# Minibinder side chains at the mouse interleukin-15 interface

The target was interleukin-15 from Mus musculus.

Target sequence: NWIDVRYDLEKIESLIQSIHIDTTLYTDSDFHPSCKVTAMNCFLLELQVILHEYSNMTLNETVRNVLYLANSTLSSNKNVAESGCKECEELEEKTFTEFLQSFIRIVQMFINTS

Starting binder: QKFSEMSLGEKKNFLQALGARFIIQPEKYKAVLKELDEEEVRKILSEVKPNLAEKVLAAIREVKAQ

Predicted starting complex, target first:
């Protein structure tokens, strides 16, 4: 569920205090509610970049768990069609810290509206 | 702009920015991947993002085999 996703994202925030991450990621920091599924999918796609660029075992296990939980929870929204939404590559690149903060915000929105 | 027309610096920036995404969504980038030169990609990624090099090459090879 989205509460478990938020917990794991906060764990990642803690882990990166001791791990140097210089990757920037496309980040939707001002998503519209009409594009919330599109925005969430962008966060999930972008988070996968970390799995490929880093080999820290604890970080990668936690990232994989976020991806598993979020995709499983999101699958109940498969039949929602969203139009007029930005492509992930049209979003501004942010630091991984800024990316995580925005990611937590959209997860909180999903929690509040579910 | 085609990859072959980029300067070396532009090629480095391009592969650093998109390399992992080629692995994650190879079908989205199929046209771009078909244009990439494997030896040049290996040389550049081995320098700037070594963890990505063989995975991106595998993605190029898979797309070109289709």

Every structure and binding outcome described here was computed, and none was measured in an experiment.

## Helix 1, helix 2 and the loops

The first variant tried Y29G in the binder, and predicted binding dropped sharply. Y29, on helix 2, had hydrogen-bonded to target E89. Glycine has no side chain to make that bond and tends to loosen helices, so either effect may have mattered. The variant could not be placed reliably on the target, and the starting design was kept.

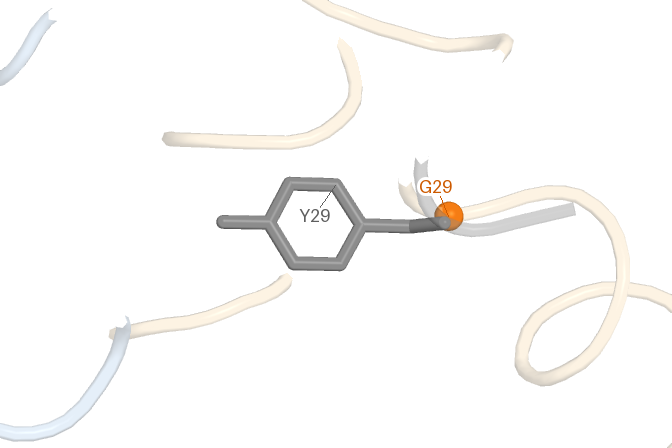
Y29G, with the old binder laid onto the new pose and no target residue close enough to draw; close-ups show old side chains in gray, new ones in orange and target residues in blue. These views use one predicted model apiece and draw its polar contacts as dashes; the text goes by what most predictions agree on, which may be fewer bonds.

Modelled binding after A20I+R21T was far worse than that of the starting design. On helix 1, A20 had rested against target V49, while R21 lay across target Y26 and V49 and formed a salt bridge with target E46. Threonine has neither the reach nor the charge of arginine, and isoleucine may have crowded a spot that suited alanine. With no dependable pose, these explanations could not be told apart, and both swaps were dropped.

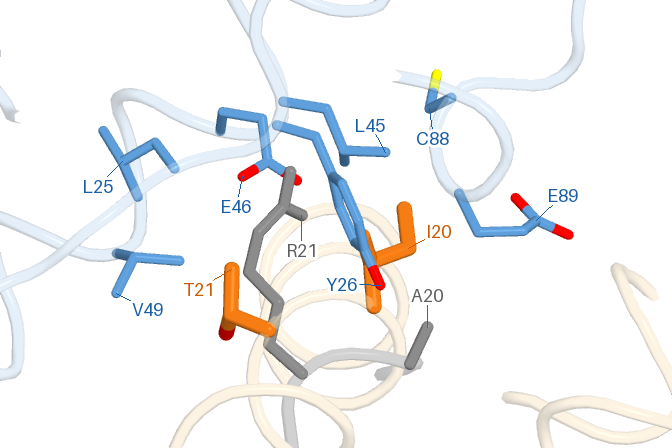
A20I+R21T, with the old binder laid onto the new pose, near target residues including Y26, E46 and V49.

Under I23A+Q25R, interaction with the target was predicted to be strongly disfavoured. Binder I23 had touched target H52, and binder Q25, in the loop after helix 1, had leaned on target L45. The pair trimmed one nonpolar contact and put a charge where a leucine had been the partner. Either could have been costly, but the new pose was too uncertain to interpret, and neither swap was kept.

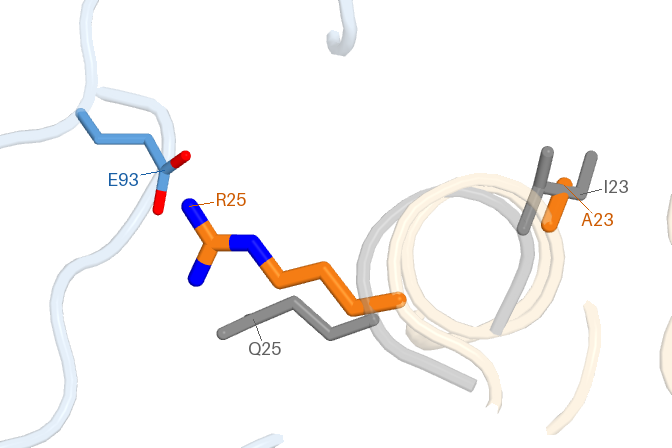
I23A+Q25R, with the old binder laid onto the new pose and target E93 drawn.

The Q25F+K49H change seemed to hurt badly in the model. Besides replacing the glutamine beside target L45, it removed the binder's loop lysine that had paired with target E53. Histidine is shorter and mostly uncharged at neutral pH, making it a poor substitute in a salt bridge, though the bulky phenylalanine may also have interfered. No trustworthy pose emerged, and the starting design stayed.

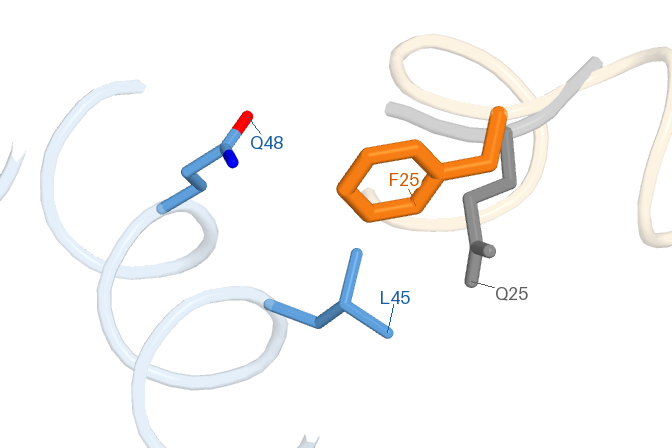
Q25F beside target L45 and Q48.

The I24G variant's predicted binding paralleled that of the starting design. Binder I24 had nestled against target Q48, V49 and H52, whereas glycine made no lasting contact. The binder also took up a different pose, so the tie said little about what the isoleucine contributed in the original one. The swap was not carried forward.

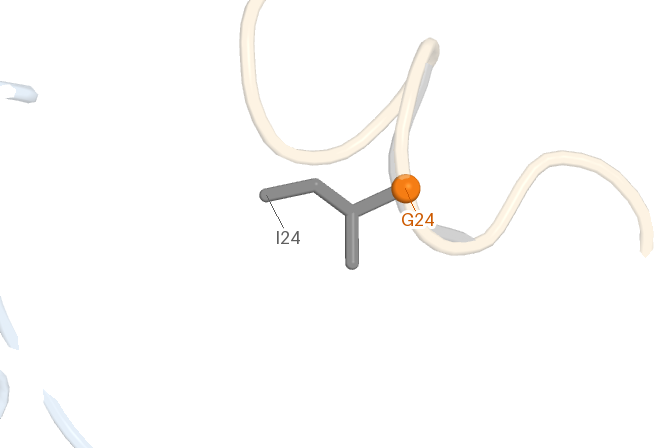
I24G, with the old binder laid onto the new pose and no target residue within drawing range.

## Around the target's strands and the binder's first two helices

With N13R+A17K, binding rose greatly, according to the model. Neither original helix 1 residue had a consistent partner, and R13 found none either. K17, however, hydrogen-bonded to the backbone and side chain of target T24, lay against target Y26 and E93, and formed a salt bridge with that glutamate. A long, positive side chain apparently reached a strand surface that alanine could not, although A17K was not tested alone. This became the best design so far, with both swaps carried forward.

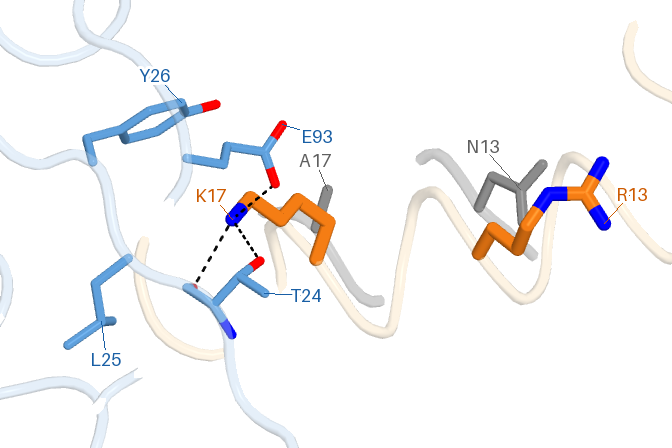
N13R+A17K with target T24, L25, Y26 and E93.

Computed binding after V32I+L33I was on par with that of the best design so far. These helix 2 positions did not engage the target before or after, and both stayed hydrophobic. Binder K49 and L52 picked up packing against target E53 without evident benefit, and the swaps were left out.

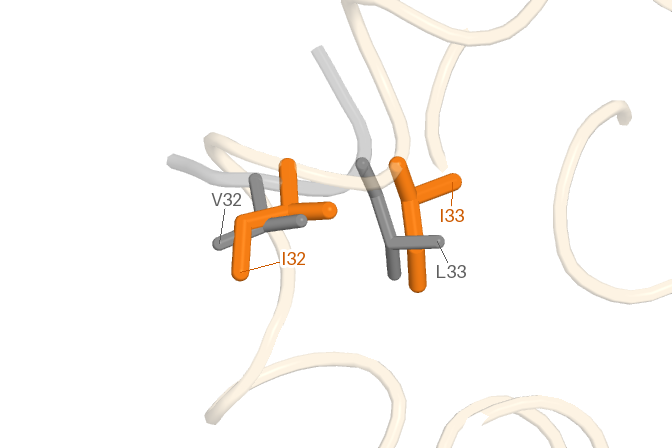
V32I+L33I, with no target residue near enough to show.

Under Q16L+K17A, the modelled interaction was heavily disfavoured. Binder position 16 only grazed target E53 as either glutamine or leucine, but alanine at 17 gave up all of the lysine's contacts with target T24, Y26 and E93. Target H52 also lost binder L52 as a neighbour and gained A20. Since R13 was still present, the result supported K17 as the likely source of the earlier gain, though Q16L may have added to the loss. Both swaps were discarded.

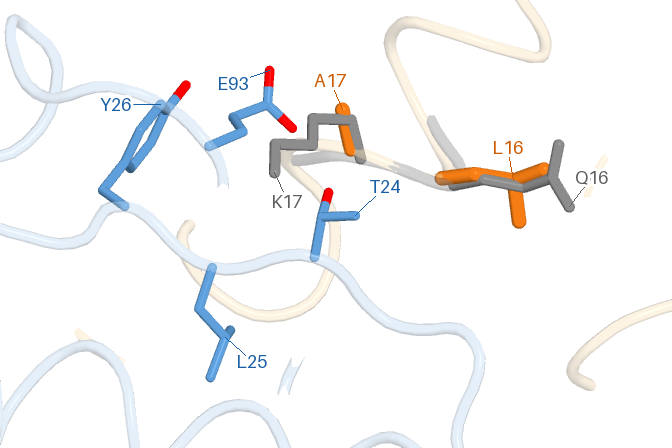
Q16L+K17A with target T24, L25, Y26 and E93.

The I24T change seemed to do little to predicted binding. The smaller, more polar threonine stayed against target Q48 but no longer reached target V49 or H52, and binder K17 lost its packing on target Y26 and E93. New packing of binder A20 and K49 against target E53, and of binder K28 against target E89, may have compensated. Isoleucine was retained.

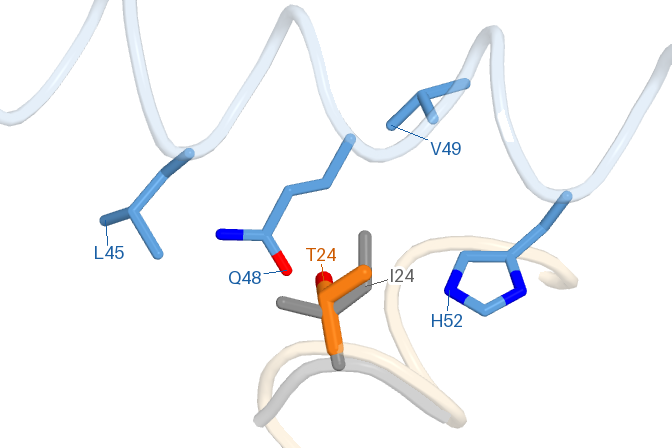
I24T among target L45, Q48, V49 and H52.

## Around target H52 and E53, and the binder's scaffold

The K55N variant underperformed the best design so far in predicted binding. K55, on binder helix 4, had hydrogen-bonded to target H52, and asparagine, probably too short, kept no contact with the target. A new hydrogen bond from binder K17 to target Y26 and packing of binder L52 against target E53 did not make up the difference. K55 stayed.

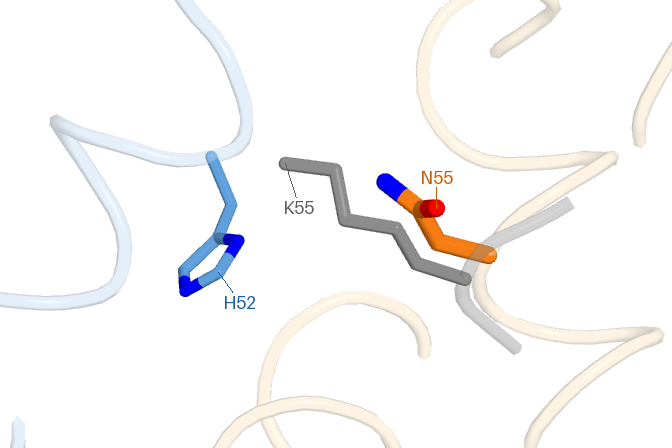
K55N next to target H52.

When Q16K+N51E was tried, modelled binding held steady. Both binder positions remained at the fringe, with 16 brushing target E53 and 51 brushing target H52 and E53. The hydrogen bond from binder K55 to target H52 disappeared, while binder K17 gained one to target Y26 and binder A20 met target H52. The K55 bond was therefore dispensable here, so its loss may not fully explain the K55N result. Neither swap was adopted.

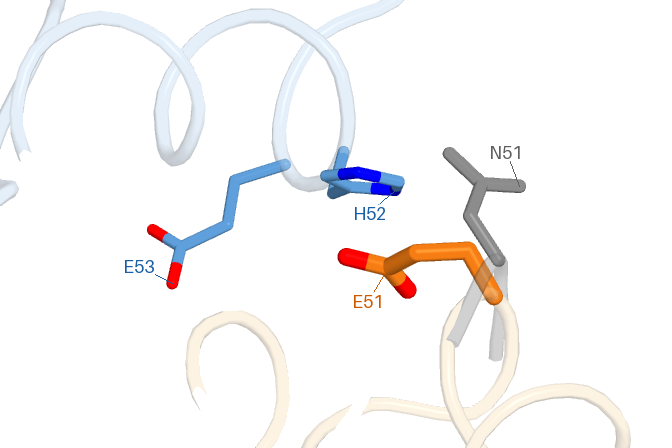
N51E with target H52 and E53.

Expected binding after F14L+E35D was level with that of the best design so far. Neither position, on helices 1 and 2 respectively, had a steady target partner before or after. Binder K17 traded its packing against target Y26 and E93 for a hydrogen bond to that tyrosine, and binder A20 came against target H52. The design was left unchanged.

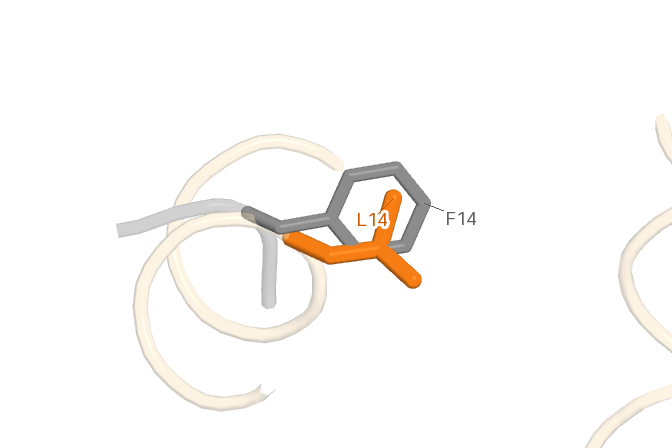
F14L, with no target residue close enough to appear.

Under I24T+K49R, interaction was predicted to be disfavoured. The threonine again touched only target Q48, while binder R49 kept the salt bridge to target E53 and added one to target D22. Because I24T alone had been neutral, the cost seemed to come from the arginine or from the combination. The contacts did not explain it, and the pair was dropped.

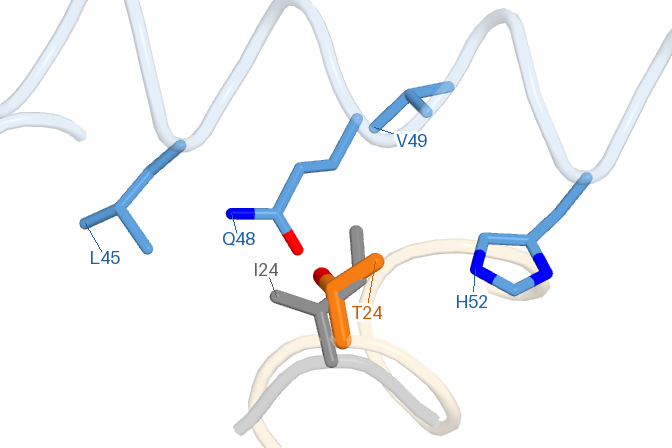
I24T, from the I24T+K49R variant, with target L45, Q48, V49 and H52.

The N51Q change seemed to help in the model. On binder helix 4, N51 had only skimmed target H52 and E53. Glutamine carries the same amide one methylene further out, and it both hydrogen-bonded to the backbone of target E53 and settled against that residue. The extra reach plausibly turned a near miss into a useful contact, and this variant became the best design so far.

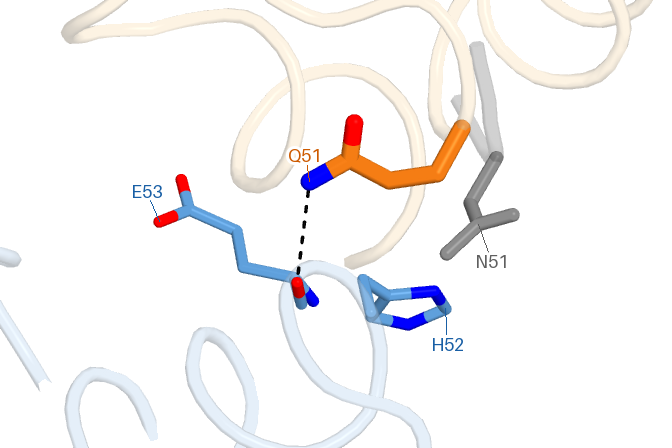
N51Q with target H52 and E53.

The L33I variant's computed binding matched that of the new best design so far. Neither leucine nor its isomer engaged the target from this helix 2 position. Binder L52 gained contact with target E53, again with no clear effect, and the swap was not kept.

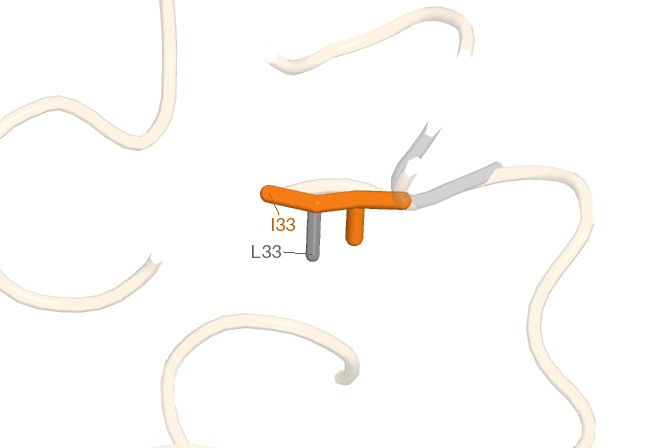
L33I, with no target residue in drawing range.

## The helix 1 face toward target Y26, and helix 4

With R21F+L52D, binding fell steeply, according to the model. Binder F21 lay against target Y26, L45 and V49 but could not replace the salt bridge to target E46. Binder D52 gave up the leucine's contact with target H52 and placed a negative charge near target E53, where repulsion was likely. The pose shifted, and binder K17 lost its hold on target E93 and a hydrogen bond to target T24. New contacts from binder Q1, M6 and R13 did not compensate. Neither swap could be blamed alone, and both were rejected.

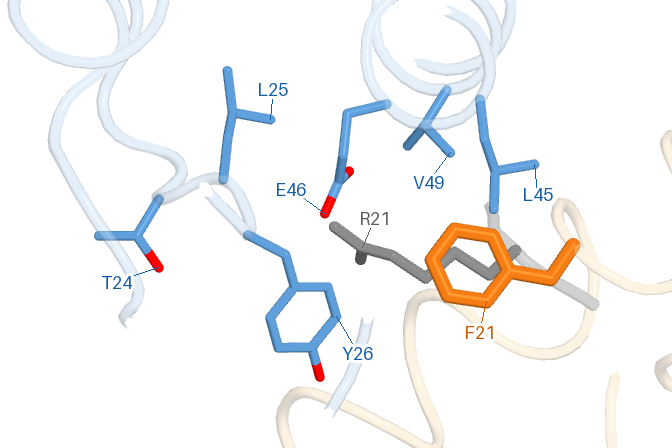
R21F with target residues including Y26, L45, E46 and V49.

Predicted binding after R21W+K55F was far worse than that of the best design so far. The binder adopted a different pose, in which W21 had left the arginine's site at target Y26, E46 and V49 and merely grazed target N71. Binder F55 lay against target Q48, L51 and H52 in place of the lysine's hydrogen bond. Aromatic bulk seemed a poor substitute for polar contacts that may have oriented the binder, and the pair was set aside.

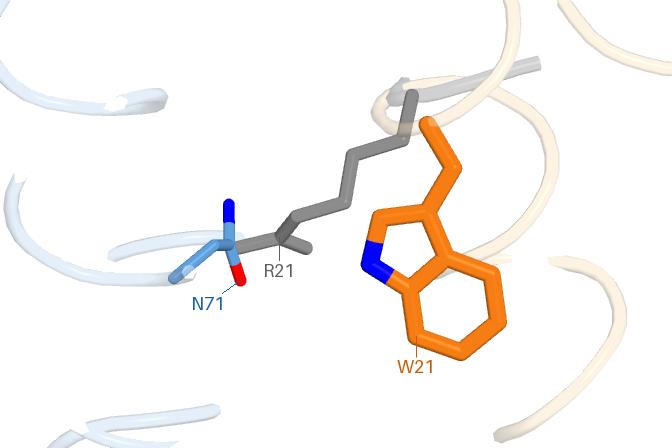
R21W near target N71, with the old binder laid onto the new pose.

Under F14L+L18Q, the modelled interaction was favoured. Binder position 14 still had no steady contact, but where L18 had hardly reached target Y26, Q18 hydrogen-bonded to it. An amide can bond with a tyrosine in a way that a leucine side chain cannot. F14L had been neutral alongside E35D, which made L18Q the likelier contributor, although it was never tested alone. Both swaps were kept.

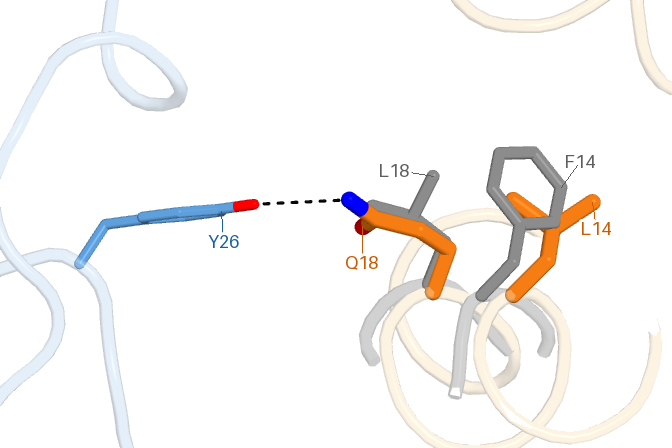
F14L+L18Q with target Y26.

## The whole interface

The best design overall carried N13R+F14L+A17K+L18Q+N51Q. Its predicted binding was far better than the starting design's, and its interface was modelled with confidence.

Final binder: QKFSEMSLGEKKRLLQKQGARFIIQPEKYKAVLKELDEEEVRKILSEVKPQLAEKVLAAIREVKAQ

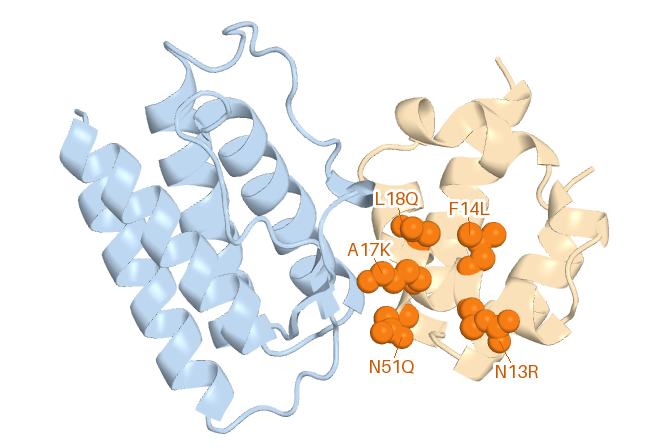
The final complex, with the target in pale blue, the binder in pale orange and side chains that differ from the start as orange spheres.

The predictions favoured long, positive binder side chains facing the target's glutamates: K17 at E93, R21 at E46, K28 at E89 and K49 at E53. Every variant that removed K17 or R21 fared far worse, though each carried a second swap, and K28 was never varied. K17 kept its salt bridge in the final model but not its hydrogen bonds to target T24.

Between these charges, binder A20, I23, I24 and L52 covered the target helix around Q48, V49 and H52, with binder Q25 against target L45. Small or aliphatic side chains suited the first four positions, although 24 tolerated threonine. Around this patch, the predictions favoured hydrogen-bonding side chains long enough to reach a partner: binder Q18 to target Y26, binder Y29 to target E89, binder Q51 to the backbone of target E53 and, less certainly, binder K55 to target H52.

The predictions argued against glycine at binder position 29 and asparagine at 55. From paired swaps, they also argued against uncharged replacements for K17 or R21, histidine or arginine at 49, and an acid at 52 beside target E53. Conservative swaps away from the interface brought no predicted gain on their own.